Biochemist: A protein surface that mixes charged side chains with nonpolar ones poses a problem: a binder has to cover the greasy parts without leaving a buried charge unpaired. Our target is a DUF1902 domain-containing protein from Desulfobulbales, and the binder is a nanobody.

The target sequence is: MTELLIIKAKEGYYRFTDDGYLPCEMNKGSVFPLEQVDKAKRLCAALQQDGIADAALIKLTIIEEPYVER

The starting design is: QWQLVESGGGLVQAGGSLRLSCTASGFTVSRYEVGWYRQTAGNEREWVAFIMPYGNKVYADSVKGRFTISRDNAKNTVYLQMNSLKPEDTAVYYCAASSASSPGDDYYWGQGTPVTVSS

Predicted complex (target, then binder):
Amino acid sequence: MTELLIIKAKEGYYRFTDDGYLPCEMNKGSVFPLEQVDKAKRLCAALQQDGIADAALIKLTIIEEPYVER
Amino acid sequence: QWQLVESGGGLVQAGGSLRLSCTASGFTVSRYEVGWYRQTAGNEREWVAFIMPYGNKVYADSVKGRFTISRDNAKNTVYLQMNSLKPEDTAVYYCAASSASSPGDDYYWGQGTPVTVSS
């Protein structure tokens, strides 16, 4: 079981680049290990300051299992 | 080589002000999140204020309204203006830098500058 943080708003999930940020599908969003919650909170606050007032931290819980074709 | 050098720490009475400086070499401060952590003896470092590569400034609740972070790109330097200082602000203040676009990257740390606020 793996736990990660991602930032989500109404427009989608957020990816951070060297030049800024953009909304995207979940599989393209920037994720942060729980040890970096301070960094994730700061990035979320920056989005809120820029007018994405509903930006929020979401905890992703990832459970893997063998794929069984049907 | 990446280097962060802090200055401006010292002894000040409660209610006073200090201005900390952090000058970077080996990288451009405007491309990274750069800011300040502080640490008291026996405790983990806690973040204080950061300026993002995008220009946003973010503060811990305990310092909002009293501390102001700023950046001078020409001098490759980040400043922390600390006003209305309290004895609880006594700590070693560390400059820190990290990538905003590469999750999981470690922080790069300065050596720290001690601040003592007397009652």

Structural biologist: All the structures and outcomes here are model predictions, untested by experiment. Numbering runs sequentially along each chain, with no antibody scheme. The starting design has no reliably predicted position on the target.

Biochemist: Tell me whether N56M, in the binder's CDR2 loop, makes binding better or worse than at the start.

Structural biologist: Worse, by prediction. A polar amide gives way to a longer, nonpolar thioether. Neither version docks convincingly, so there are no contacts to explain the loss.

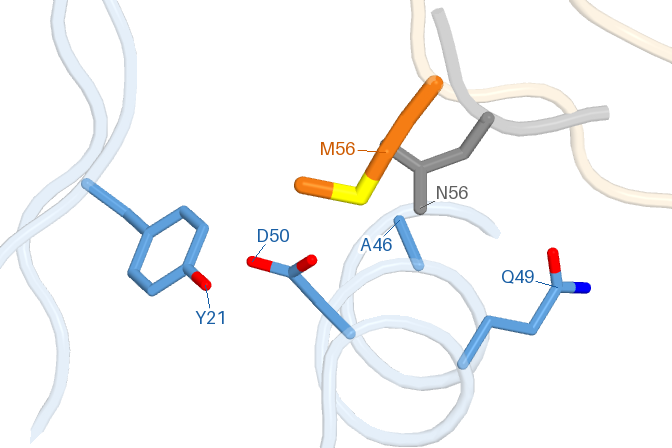
N56M with target Tyr21, Ala46, Gln49 and Asp50; close-ups show the old side chain in gray, the new one in orange and target residues in blue. Dashes in these pictures mark polar contacts in a single prediction; the text counts only contacts that most of the models share.

Biochemist: Would P103F, in CDR3, make it bind any differently?

Structural biologist: Yes, more weakly in the model. Proline restricts the backbone, so replacing it with a bulky aromatic might disturb the loop's shape. With both placements uncertain, that is only a guess.

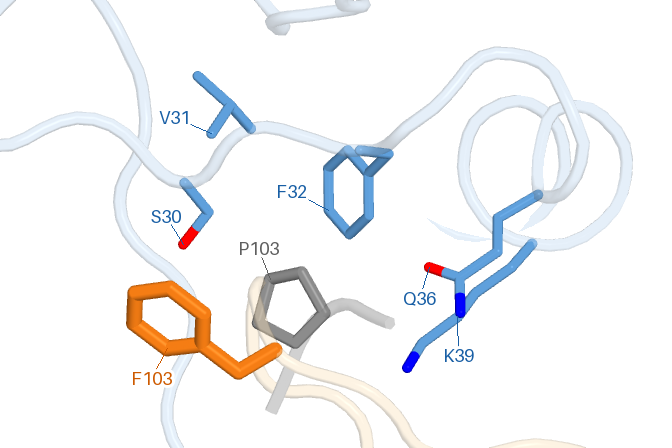
P103F with target Ser30, Val31, Phe32, Gln36 and Lys39.

Biochemist: Is the Y107F mutant, also in CDR3, an upgrade or a downgrade?

Structural biologist: A predicted downgrade. The ring stays and only the hydroxyl goes, which hints that a polar group is useful here, though neither complex is clear enough to identify its partner.

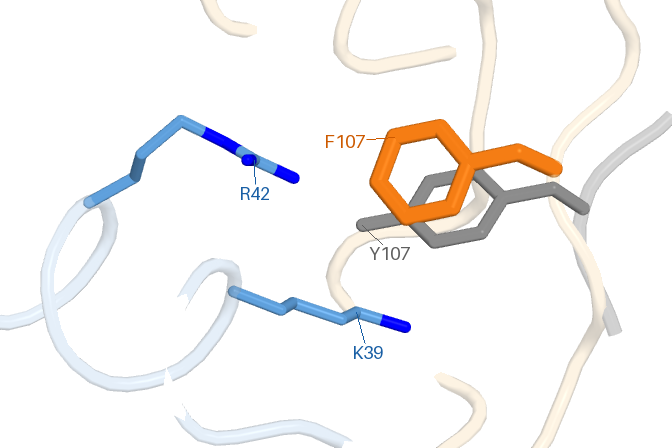
Y107F with target Lys39 and Arg42.

Biochemist: Does S99D leave binding better or worse?

Structural biologist: Worse, as computed. It puts a negative charge in place of a small CDR3 hydroxyl. The binding geometry remains unresolved, as does the cause, and the starting design is still the current lead.

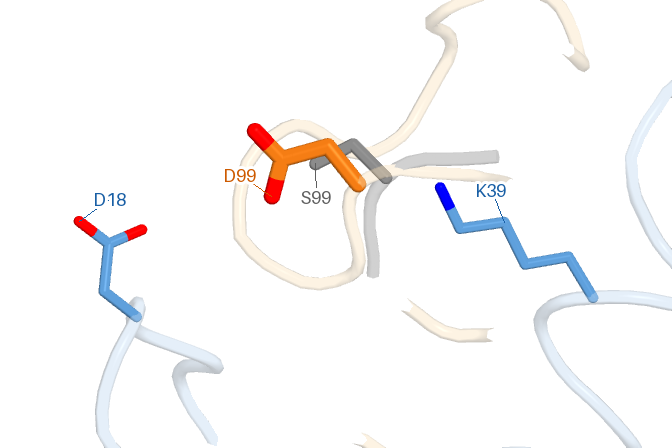
S99D with target Asp18 and Lys39.

Biochemist: Would N56T change how it binds?

Structural biologist: Yes, it is predicted to bind more strongly, and it becomes the current lead. The nanobody now takes a definite position, with its Thr56 resting against Ala46 and Asp50 on a target helix and hydrogen-bonding to Asp50. Threonine offers a methyl and a hydroxyl on one short branch, which plausibly suits a small nonpolar residue beside a carboxylate.

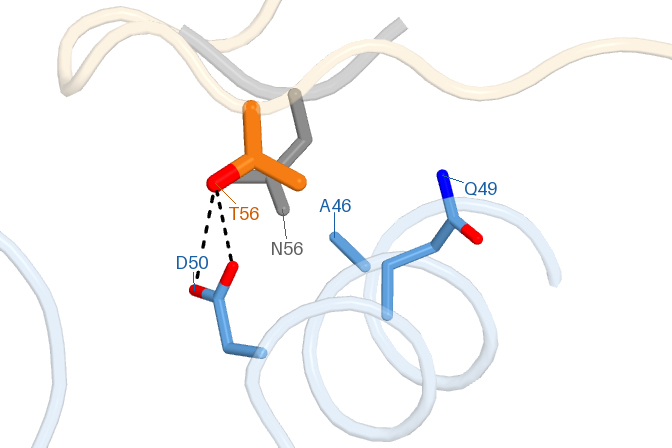
N56T with target Ala46, Gln49 and Asp50.

Biochemist: With Thr56 carried forward, is F50E plus G104Y an upgrade or a downgrade?

Structural biologist: A downgrade in the model, and the placement becomes uncertain. In the current lead, CDR2's Phe50 lies against target Arg42, while CDR3's Gly104 just grazes target Pro33 and Gln36. Glutamate removes an aromatic surface, and tyrosine may crowd the loop. Either could be responsible.

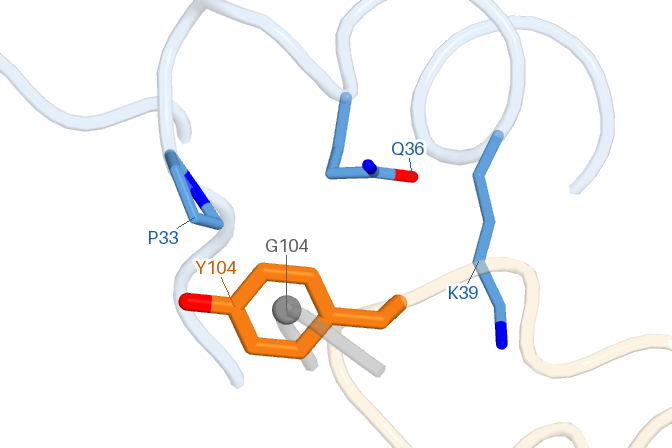
G104Y with target Pro33, Gln36 and Lys39.

Biochemist: Tell me whether Y54R, in CDR2, binds better or worse than the current lead.

Structural biologist: Worse, the prediction says. Binder Tyr54 covers Gly20 and Tyr21 on a target strand, whereas arginine keeps only the Tyr21 contact. Binder Met52 also loses target Leu43, and binder Pro103 loses target Val31. A flat ring probably sits better on this strand than a flexible, charged chain.

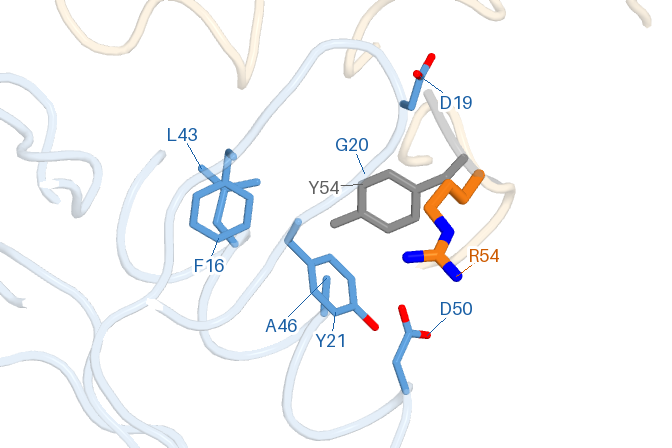
Y54R with target residues including Phe16, Asp19, Gly20 and Tyr21.

Biochemist: Would F50Y together with G104S make any difference?

Structural biologist: Yes, predicted binding is much weaker, with no dependable docking. Both edits add a hydroxyl, one on the ring that meets target Arg42, the other beside target Pro33 and Gln36. A hydroxyl can be costly if it lacks room or a partner, but I cannot assign the damage to either edit.

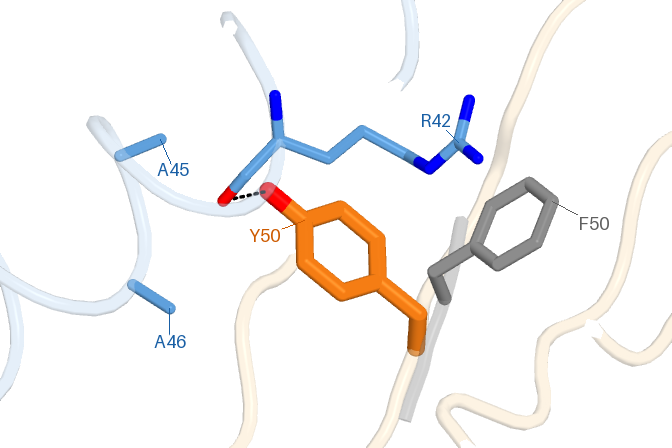
F50Y with target Arg42, Ala45 and Ala46.

Biochemist: Is T56N with D105L an upgrade or a downgrade?

Structural biologist: A large computed downgrade, and the complex is no longer well defined. The mutant gives up the threonine that meets target Ala46 and Asp50. It also puts leucine at CDR3's Asp105, which has a backbone hydrogen bond with target Gln36. The earlier comparison at position 56 suggests the reversion hurts; leucine's share is unknown.

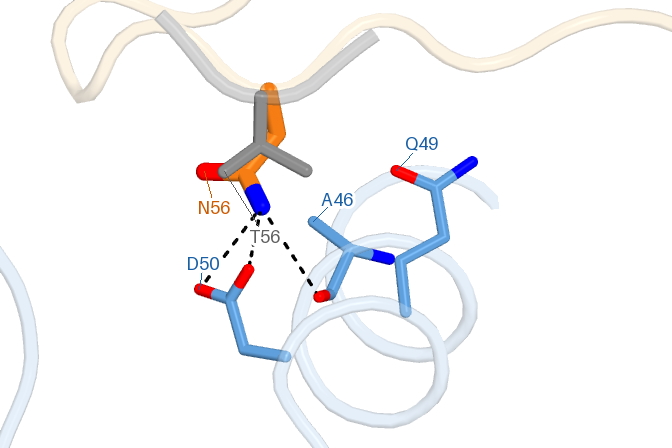
T56N with target Ala46, Gln49 and Asp50.

Biochemist: Does Y107D come out better or worse?

Structural biologist: Neither; predicted binding looks about equal, so Tyr107 stays. Tyrosine leans on target Arg42 and hydrogen-bonds to it, while aspartate forms salt bridges with target Lys39 and Arg42. Other contacts shift: binder Tyr37, for example, gains packing against Arg42 but loses its hydrogen bond to target Asp38. Taken with Y107F, this suggests that a polar partner for these basic residues matters more than the ring.

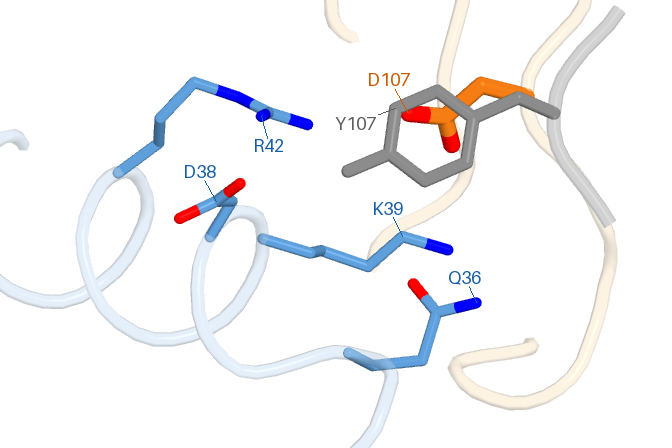
Y107D with target Gln36, Asp38, Lys39 and Arg42.

Biochemist: Would E33W in CDR1, combined with M52A in CDR2, alter binding?

Structural biologist: Yes, it is expected to be far weaker, and no clear pose survives. In the current lead, Glu33 forms a salt bridge with target Arg42, and Met52 spans target Arg42, Leu43 and Ala46. Tryptophan cannot pair that charge, and alanine has little of methionine's reach. Both losses could matter, but this mutant cannot separate them.

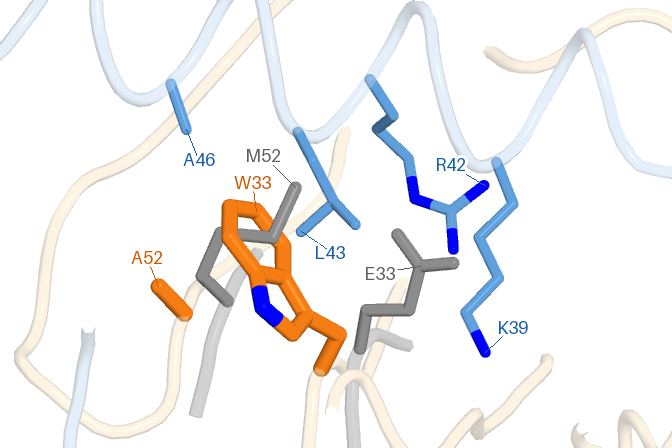
E33W and M52A with target Lys39, Arg42, Leu43 and Ala46.

Biochemist: Is A100G, in CDR3, a step up or a step down?

Structural biologist: A long step down in the prediction. Binder Ala100 touches target Leu43, and with glycine the nanobody cannot be placed reliably. Removing the methyl probably costs a hydrophobic contact, and it may loosen the loop too.

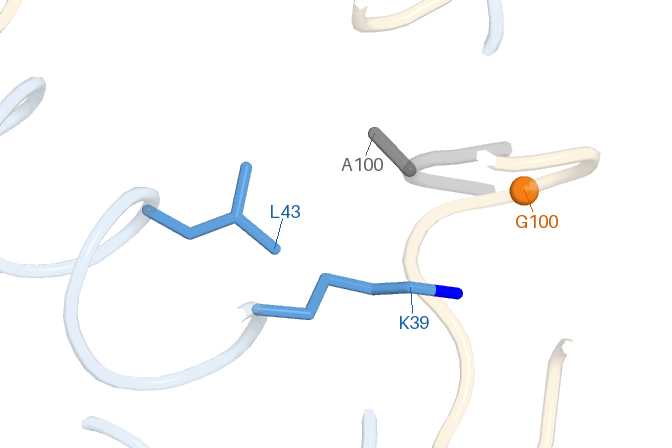
A100G, laid onto the earlier design's pose, with target Lys39 and Leu43.

Biochemist: Tell me whether T56D leaves binding better or worse.

Structural biologist: Far worse, as modelled, with no trustworthy arrangement left. Threonine can donate a hydrogen bond to target Asp50, whereas aspartate would bring a like charge beside it and has no methyl for target Ala46. Repulsion is a likely contributor, though neutral asparagine and methionine also trail threonine, so shape probably counts as well.

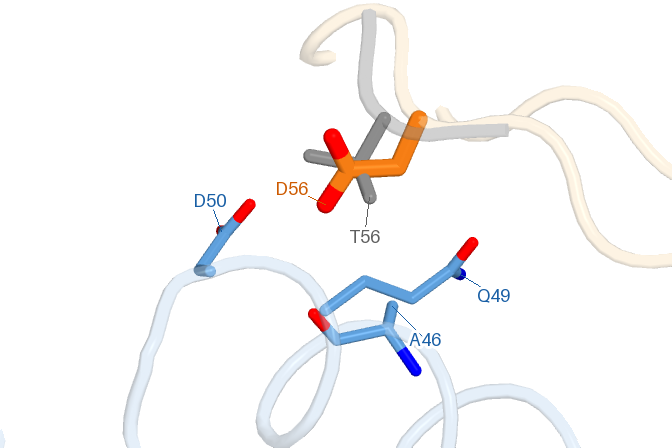
T56D with target Ala46, Gln49 and Asp50.

Biochemist: Would A100I bind any differently from the current lead?

Structural biologist: Yes, much more strongly by prediction, and this mutant becomes the current lead. Isoleucine keeps alanine's contact with target Leu43 and also reaches target Phe16. Binder Ser98 loses a hydrogen bond to target Lys39, and binder Tyr107 loses its packing against target Arg42, but the added hydrophobic burial seems to outweigh both. The progression from glycine through alanine to isoleucine fits a nonpolar patch that rewards fuller coverage.

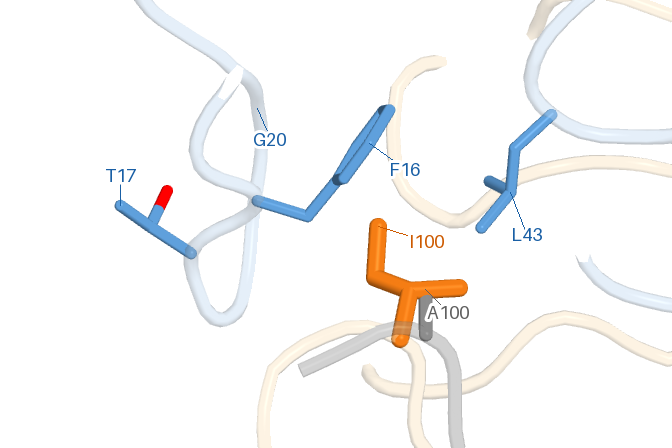
A100I with target Phe16, Thr17, Gly20 and Leu43.

Biochemist: With Ile100 in place, is Y54R an upgrade or a downgrade?

Structural biologist: A predicted downgrade again. Here tyrosine and arginine both contact target Asp19, Gly20 and Tyr21, so the contacts do not explain the difference. Arginine shows no salt bridge with Asp19, a reminder that nearby opposite charges need not pair.

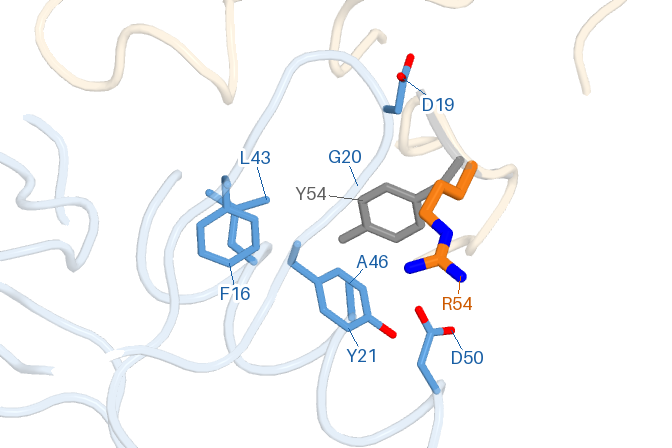
Y54R with target residues including Asp19, Gly20, Tyr21 and Leu43.

Biochemist: Does G104A with D105G leave binding better or worse?

Structural biologist: Better, in the model, and both edits are kept. In the Ile100 design, Gly104 and Asp105 each have a backbone hydrogen bond with target Gln36. Ala104 instead nestles against target Pro33, while Gly105 bonds through its backbone to target Gln36 and Lys39. Binder Ser102 and Pro103 gain backbone hydrogen bonds with Lys39, and binder Tyr107 gains a hydrogen bond to Gln36. Moving the flexible glycine along may let the loop settle closer, but the credit belongs to the pair.

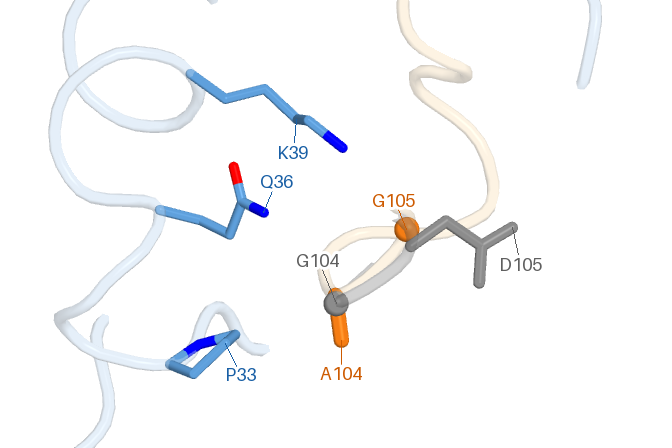
G104A and D105G with target Pro33, Gln36 and Lys39.

Biochemist: Which design ranks highest overall?

Structural biologist: The one carrying N56T, A100I, G104A and D105G. It is predicted to bind far better than the start, and its interface is modelled with confidence.

Its sequence is: QWQLVESGGGLVQAGGSLRLSCTASGFTVSRYEVGWYRQTAGNEREWVAFIMPYGTKVYADSVKGRFTISRDNAKNTVYLQMNSLKPEDTAVYYCAASSISSPAGDYYWGQGTPVTVSS

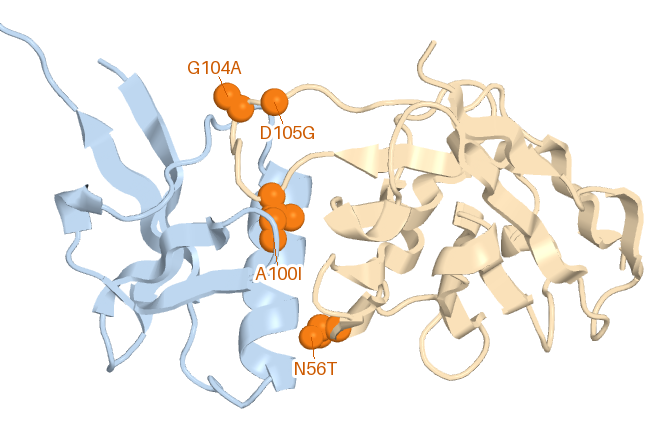
The whole final complex, with the target in pale blue, the binder in pale orange and side chains that differ from the start as orange spheres.

Biochemist: So what does this target want from a binder?

Structural biologist: The predictions most clearly favor a sizeable hydrophobic side chain at binder position 100, covering target Phe16 and Leu43, and threonine at 56, beside target Ala46 and Asp50. They also prefer tyrosine to arginine at 54 and proline to phenylalanine at 103. Ala104 and Gly105 are favored together, in a loop whose backbone engages target Gln36 and Lys39.

Target Arg42 is a hub in the model. Binder Glu33 pairs with its charge, Tyr37 and Tyr107 hydrogen-bond to it, and Trp47, Phe50, Met52 and Val58 pack around it. Of these, only position 107 is edited alone, and tyrosine and aspartate serve about equally there.

The predictions argue against glycine at binder position 100, aspartate at 56 or 99, and phenylalanine at 107. Disturbing Glu33, Phe50 or Met52 also looks risky, though that evidence comes from paired edits. Overall, they favor close-fitting cover for the target's nonpolar patches, with polar partners for the charges alongside.